# A nanobody on the sheet and loops of a Halobacillus DUF3221 protein

The surface this nanobody covered was a patch of beta strands, bordered by a long acidic loop and short helices. It belonged to a DUF3221 domain-containing protein from Halobacillus.

Target sequence: MLTLCLITGCTNAGPIKSFEGYFHTVEASNTLRIDCSSAVQENDPYDTDIGYMCKVEVTENTIIETEDGKKLNVNDLAELDVEKTNTPKGVKVDLAEEQDINTSSSSREGLKASKIVISN

Starting nanobody: QVQLQESGGGLVQAGGSLRLSCAASGSISQFFYTGWYRQAPGKEREFVAGISWIGRTKYADSVKGRFTISRDNAKNTVYLQMNSLKPEDTAVYYCAVITPRPGPRSSGRTSDMDYWGQGTQVTVSS

Backbone model:
Amino acid sequence: MLTLCLITGCTNAGPIKSFEGYFHTVEASNTLRIDCSSAVQENDPYDTDIGYMCKVEVTENTIIETEDGKKLNVNDLAELDVEKTNTPKGVKVDLAEEQDINTSSSSREGLKASKIVISN
Amino acid sequence: QVQLQESGGGLVQAGGSLRLSCAASGSISQFFYTGWYRQAPGKEREFVAGISWIGRTKYADSVKGRFTISRDNAKNTVYLQMNSLKPEDTAVYYCAVITPRPGPRSSGRTSDMDYWGQGTQVTVSS
Repeated sequence: MLTLCLITGCTNAGPIKSFEGYFHTVEASNTLRIDCSSAVQENDPYDTDIGYMCKVEVTENTIIETEDGKKLNVNDLAELDVEKTNTPKGVKVDLAEEQDINTSSSSREGLKASKIVISN
Repeated sequence: QVQLQESGGGLVQAGGSLRLSCAASGSISQFFYTGWYRQAPGKEREFVAGISWIGRTKYADSVKGRFTISRDNAKNTVYLQMNSLKPEDTAVYYCAVITPRPGPRSSGRTSDMDYWGQGTQVTVSS
């Protein structure tokens, strides 16, 4: 167990099981592009002021629902993406396994979701 | 595949205003971030202002309080309202975009931009 080091300016680069972000689009092969900028914990002064994008795979085991519990499928998500709504939708992603999203762009790809909750 | 076209440049007296437009071909899903940059003769291209796809804005210190970046999604257009113009604002102004992809990007690194417009001249006379 890592010692808690959440004092201002300290980074925790460990794997996570869930994160919050903004739903952007659905790609082919049931992959979601999610702005995970608020969840990525890096302390690199030359890193981005623009943000980070995570690719999250929806599998047959993935539960997708709204905050009030309405069940959705990937096609329903596609109708909520930025091309259709022009409005960022908040999202919480529970990952099937703990994943490191902090270390590199490749670590932010191939993430598999167990559950996705999208804001109304 | 994305084409960007700047407009709204011109000649203006110091203290005046201009509004630049950056119209893009393609869908909004191809944009993660849009920035305005400028290049004066003999100088490197520098960051002026940027806006993310969710509306977060950033400004270079030299333009804070005078310039405002905004986006109109219905027109697929990003604007730069430039007020209180000074002769040192004279430059060719470019818009640039980053498409959504996983890697980190910085507004200060021109090599991070995926697509550039052709530029529009802004000249501020004293």

Residues are numbered sequentially along each chain, not by an antibody scheme. All structures and binding effects here were computed rather than measured, and may be mistaken. Each candidate was built from and compared with the reference, the best design up to that point.

## The target's strands and the neighbouring Ile50

The first candidate combined W53Y, I54M, P102Y and R105N, and predicted affinity declined steeply. The binder's Trp53 had lain against the target's Tyr22, His24, Val82 and Pro88 while hydrogen-bonding to Asp35. Tyrosine kept that bond but lost Tyr22 and Val82, whereas Met54 preserved isoleucine's contacts. Tyr102 gave up proline's hold around the target's Lys55, and Asn105 left its Ile50.

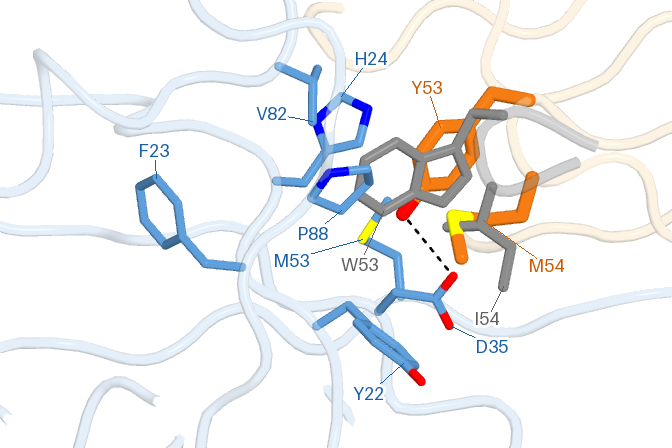
W53Y and I54M near the target's Tyr22, His24, Asp35 and Pro88, with old side chains gray, new ones orange and target residues blue. Here and below, any dashes link polar atoms that lie close in one sampled model; a bond that most other predictions lack is treated as absent in the text.

With F32Q, W53I, R56Y and P102F in the binder, modelled affinity fell sharply. Gln32 covered less of the target than phenylalanine had, Ile53 could not hydrogen-bond to the target's Asp35, and Tyr56 gave up the salt bridge to that same residue. Phe102 found contacts around the target's Arg33 and Met53, apparently too little compensation.

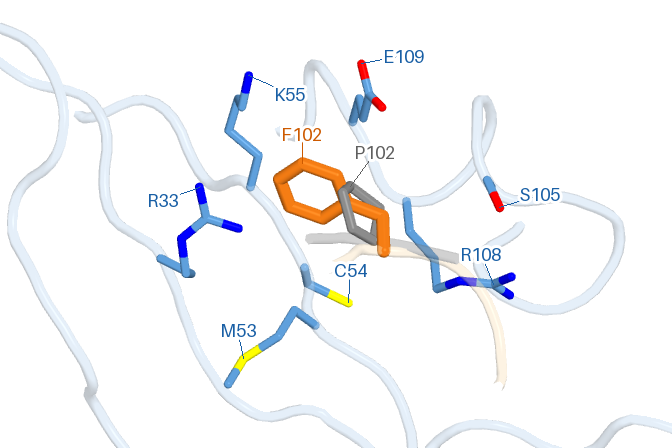
P102F beside the target's Arg33, Met53, Lys55 and Glu109.

F32L, I98V, S106G and S107H together probably made a worse binder. Leu32 reached only the target's Met53, the shorter Val98 lost its Ile50, and His107 dropped serine's hydrogen bonds to its Asp49. Position 106 made little contact either way, and the whole pose shifted.

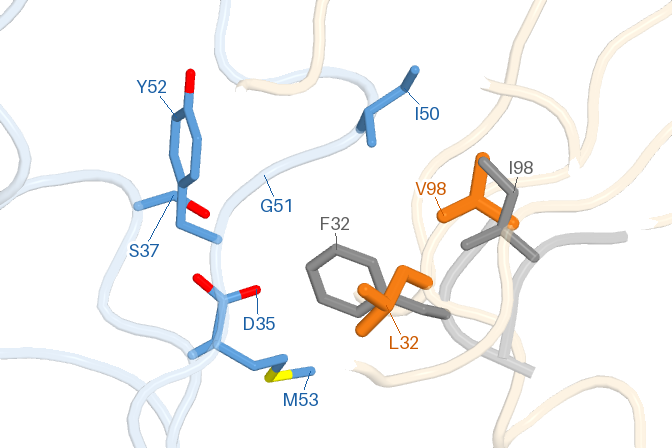
F32L and I98V near the target's Asp35, Ile50 and Met53.

## CDR1 and the CDR3 contacts at Asp49

For S29L alone, the predicted verdict was improved binding. Serine had hydrogen-bonded to the target's Glu83. Leucine instead settled against Val82 and Asn86, and its backbone bonded to the target's His24. Covering a nonpolar patch plausibly outweighed the lost polar contact. This candidate became the reference.

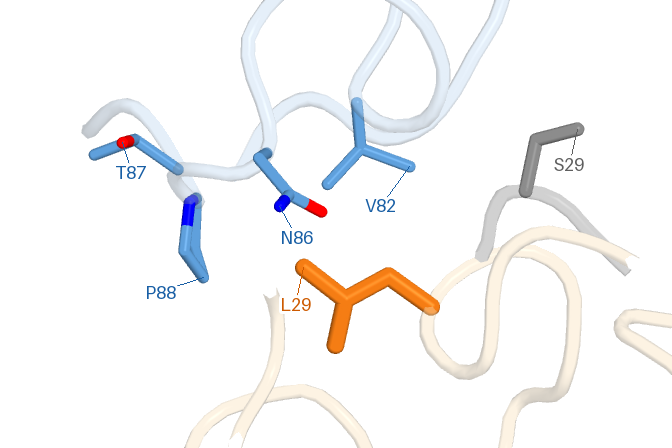
S29L by the target's Val82, Asn86 and Pro88, with the old binder laid onto the new pose.

Once I98M, P100G, R105L and S107K were introduced, the binder was expected to be weaker. Lys107 formed a salt bridge to the target's Asp49, but serine's hydrogen bonds there vanished, along with the backbone bond from binder position 105 and the salt bridge from Lys58. Gly100 lost proline's packing against the target's His24 and Arg33, and Met98 found no lasting partner.

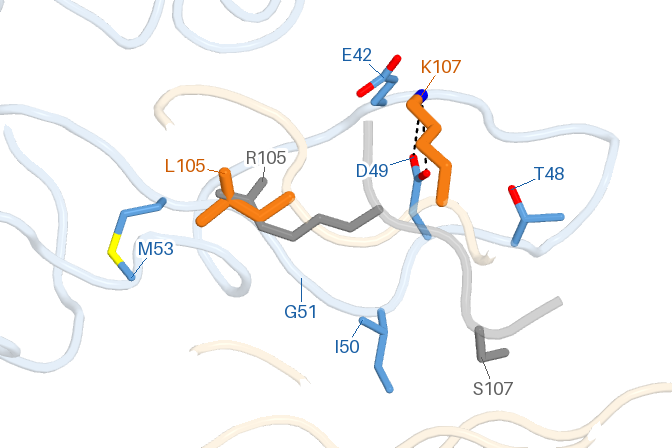
R105L and S107K near the target's Asp49, Ile50 and Gly51.

F32L by itself brought a decline in computed affinity. The phenylalanine ring had spanned the target's Asp35 and the stretch from Ile50 to Met53, while leucine touched only Met53. The binder's Arg56 also lost its salt bridge to Asp35. Greasiness alone seemed insufficient here without a broad, flat ring.

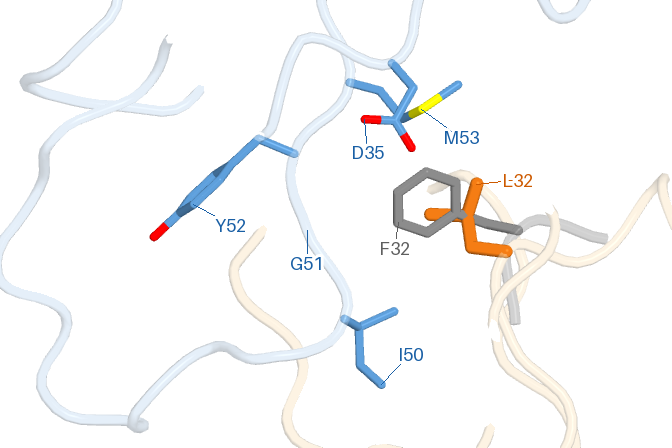
F32L against the target's Asp35 and Ile50 through Met53.

When Q30S, S107L and T110V went in, predicted affinity dropped. Ser30 no longer reached the target's Glu83. Leu107 still touched its Ile50 but lost the hydrogen bonds to Asp49, a carboxylate poorly served by a hydrocarbon neighbour. Position 110 had no stable target contact before or after.

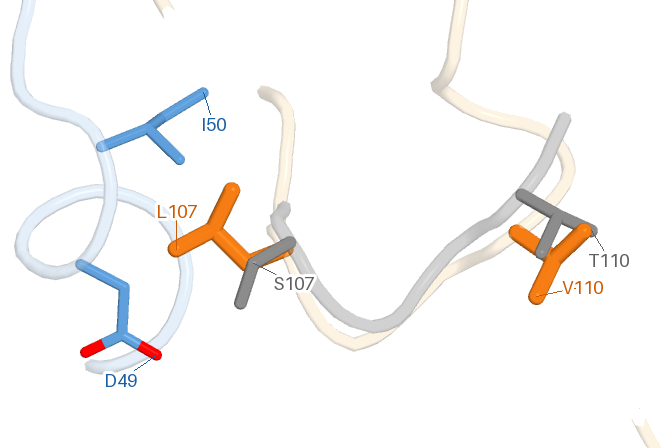
S107L and T110V, shown with the target's Asp49 and Ile50.

## CDR3 along the target's backbone

The candidate with K58M, P104G and S106M was probably a better binder. Met58 exchanged a salt bridge with the target's Asp49 for nonpolar contact with Ile50. Gly104 paired its backbone with the target's Met53, while Met106 did likewise with Ile50 and Gly51 and rested against Tyr52 and Met53. Removing a rigid proline may have let the loop lie along the strand, though no replacement was tested alone. All three were carried forward.

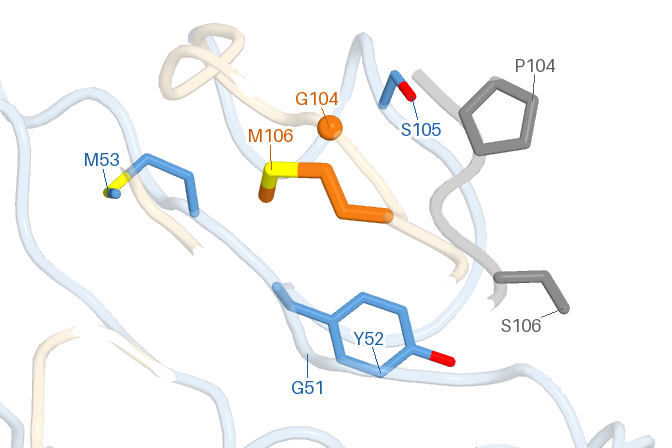
S106M and P104G by the target's Gly51, Tyr52 and Met53, with the old binder laid onto the new pose.

For Y33R, I54Y, G104L and R105N, modelled binding worsened greatly. The complex could not be placed reliably, so the new contacts were unknown. The replaced residues had touched the target's Ile50, Tyr22, Pro88 and Met53, and the binder's Arg105 had by then formed salt bridges to Glu42 and Asp49. A neutral asparagine could not supply those.

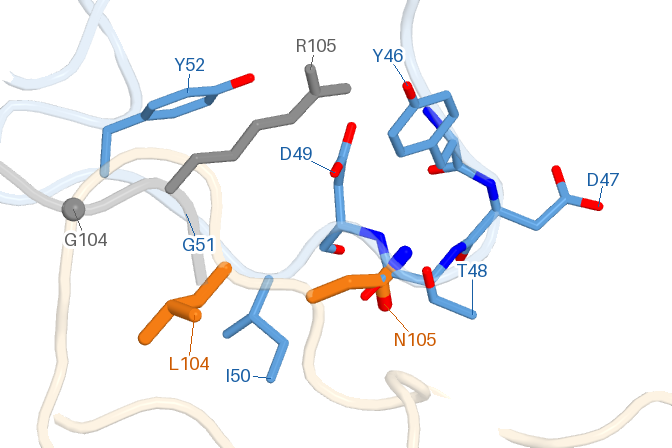
R105N and G104L near the target's Tyr46 through Tyr52, with the variant laid onto the earlier pose.

Adding I98Y, P100D and P102E gave a weaker binder in the prediction. Asp100 gained a salt bridge to the target's Arg33 but abandoned His24 and Met53. Glu102 lost proline's contact with the target's Lys55 despite their opposite charges, and Tyr98 held nothing steadily. The binder's Phe32 also slipped off Asp35, Ile50 and Gly51.

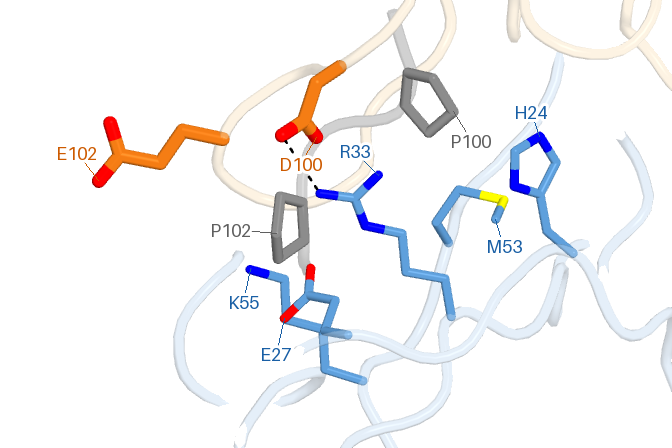
P100D and P102E near the target's His24, Arg33, Met53 and Lys55.

Q30K, G104R and M106S produced a large decline in expected affinity. Lys30 moved from the target's Glu83 to Val82 and Asn86, where the binder's Leu29 lost its hold. Arg104 and Ser106 lacked their predecessors' backbone bonds, so the pairing along the target's Ile50 to Met53 came apart.

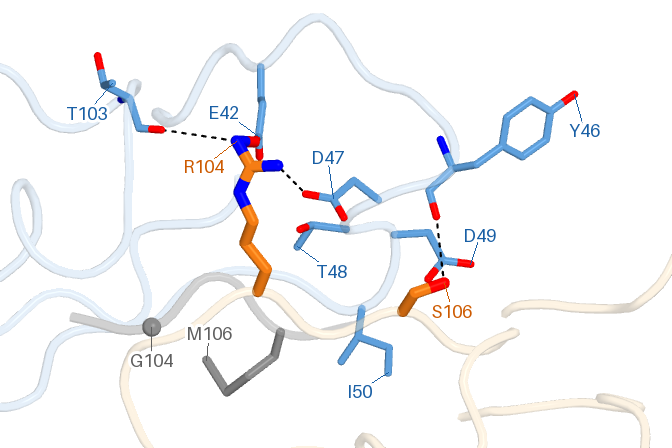
M106S and G104R near the target's Tyr46 through Ile50, with the old binder laid onto the new pose.

## The aromatic contacts and the acidic loop

With Q30K, W53I, S107G and G108D, computed affinity fell a long way. Lys30 stayed by the target's Glu83, but Ile53 only grazed the site tryptophan had filled. Gly107 and Asp108 lost their contacts with the target's Thr48, and the new aspartate sat near Asp49, where the negative charges would likely repel.

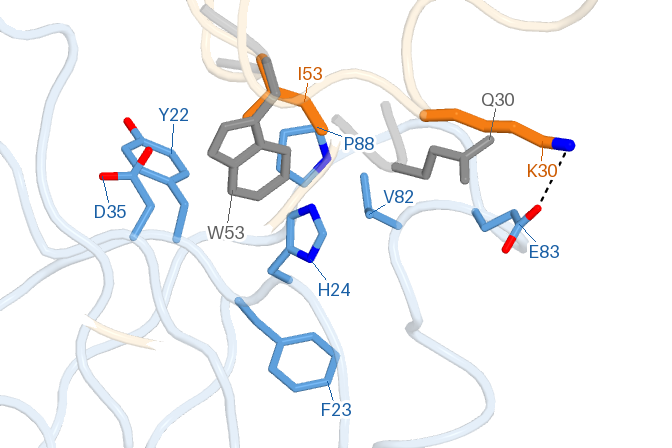
W53I and Q30K among the target's Tyr22, His24, Asp35, Val82 and Glu83.

Q30K, Y33F, G104R and G108Y probably yielded a better binder. Tyr108 kept glycine's backbone bond to the target's Thr48 and added packing against Asp47, Thr48 and Ile50. Lys30 gained a backbone bond to the target's His24, and Phe33 stayed on Ile50. Arg104 made only glancing contact, but Met106 kept its backbone pairing. Since Q30K and G104R had also appeared alongside M106S, that earlier decline may have owed much to losing methionine. All four replacements entered the reference.

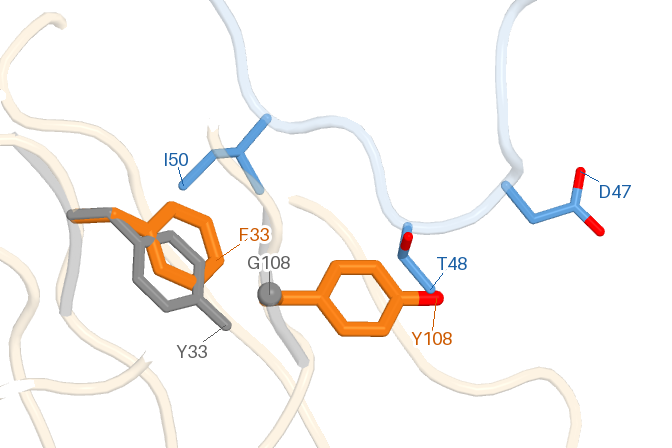
G108Y and Y33F around the target's Asp47, Thr48 and Ile50.

The predicted verdict on F33T alone was much worse binding. Threonine lost the ring's contact with the target's Ile50, the pose shifted, and the binder's Leu29 came away from His24, Val82 and Asn86. The ring, whether tyrosine or phenylalanine, appeared to help seat the entire nanobody.

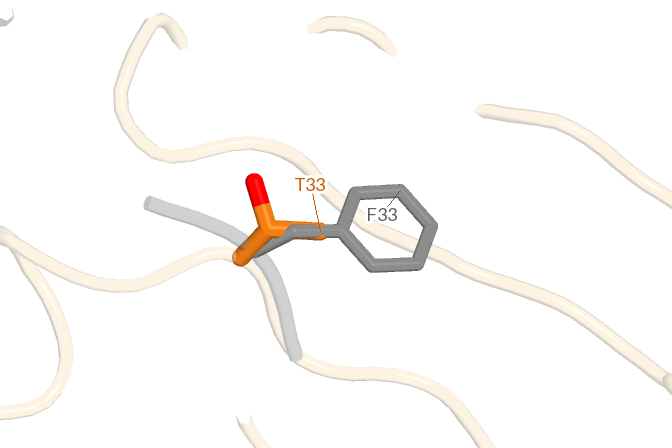
F33T, with the old binder laid onto the new pose and no target residue close enough to draw.

After I54T, P100F and M106Y, the binder was modelled as weaker. Thr54 lost the target's Pro88, and the binder's Phe32 lost Asp35 and Tyr52. Yet Phe100 reached more of the target's sheet, and Tyr106 kept the backbone bonds while broadening its packing. The contacts did not clearly explain the decline.

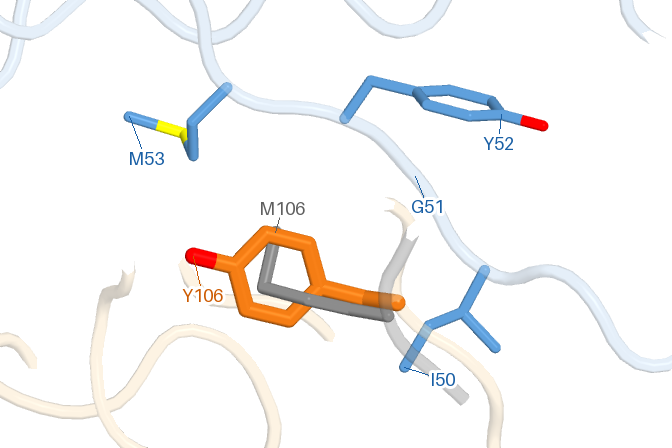
M106Y along the target's Ile50, Gly51, Tyr52 and Met53.

L29Y, W53N, G103T and R104Q led to a steep decline in predicted affinity. Thr103 gained hydrogen bonds to the target's Ser105 and Glu109 but lost glycine's backbone pairing with Met53. Tyr29 exchanged the bond to the target's His24 for one to Asn86, and Gln104 remained peripheral. Asn53 left the tryptophan site largely empty, a plausible major cost.

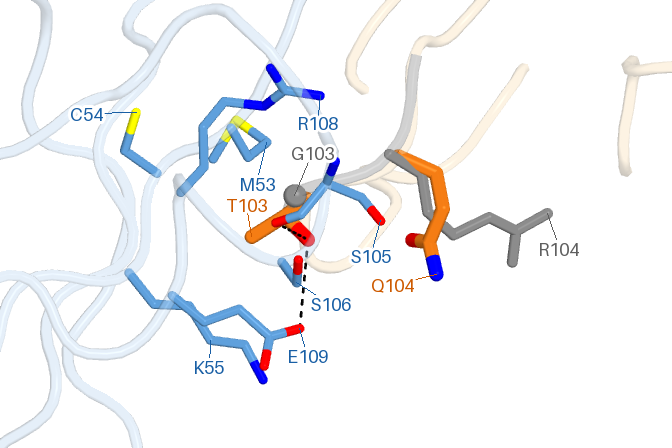
G103T and R104Q near the target's Met53, Lys55, Ser105, Arg108 and Glu109.

## The interface as a whole

The best design carried S29L, Q30K, Y33F, K58M, P104R (by way of glycine), S106M and G108Y. It was predicted to bind far better than the start, with a confidently modelled interface.

Final nanobody: QVQLQESGGGLVQAGGSLRLSCAASGSILKFFFTGWYRQAPGKEREFVAGISWIGRTMYADSVKGRFTISRDNAKNTVYLQMNSLKPEDTAVYYCAVITPRPGRRMSYRTSDMDYWGQGTQVTVSS

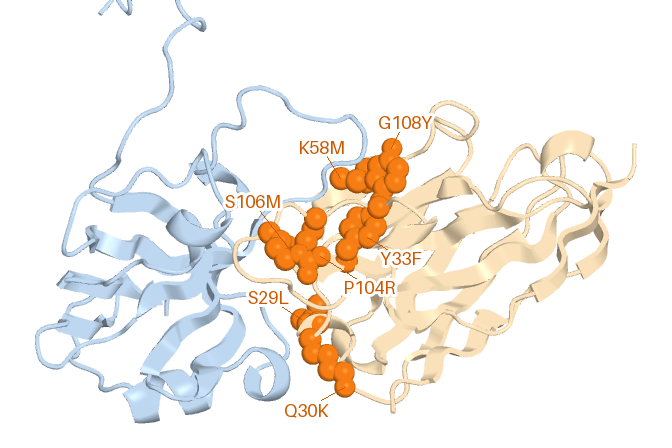
The final complex, with the target pale blue, the binder pale orange and side chains that differ from the start as orange spheres.

The predictions favored aromatic rings at binder positions 32 and 33, over the target's Ile50 to Met53 stretch, and leucine at 29 against its Val82. Single replacements supported each of these. They also favored tryptophan at 53, covering the site between the target's Tyr22, His24 and Pro88 while bonding to Asp35, with a nonpolar neighbour at 54. Every candidate lacking that tryptophan fared far worse, though each carried other changes.

In CDR3, the evidence came from combined replacements. It favored backbone pairing with the target through Gly103, Met106 and Tyr108, prolines at 100 and 102, and a positive Arg105 facing the target's Glu42 and Asp49. Methionine at 58 in CDR2 added nonpolar cover for the target's Ile50.

The changes to avoid, on these predictions, were shrinking the aromatic anchors, placing an acid beside the target's acidic loop, and giving up packing or backbone bonds in CDR3 for an isolated salt bridge.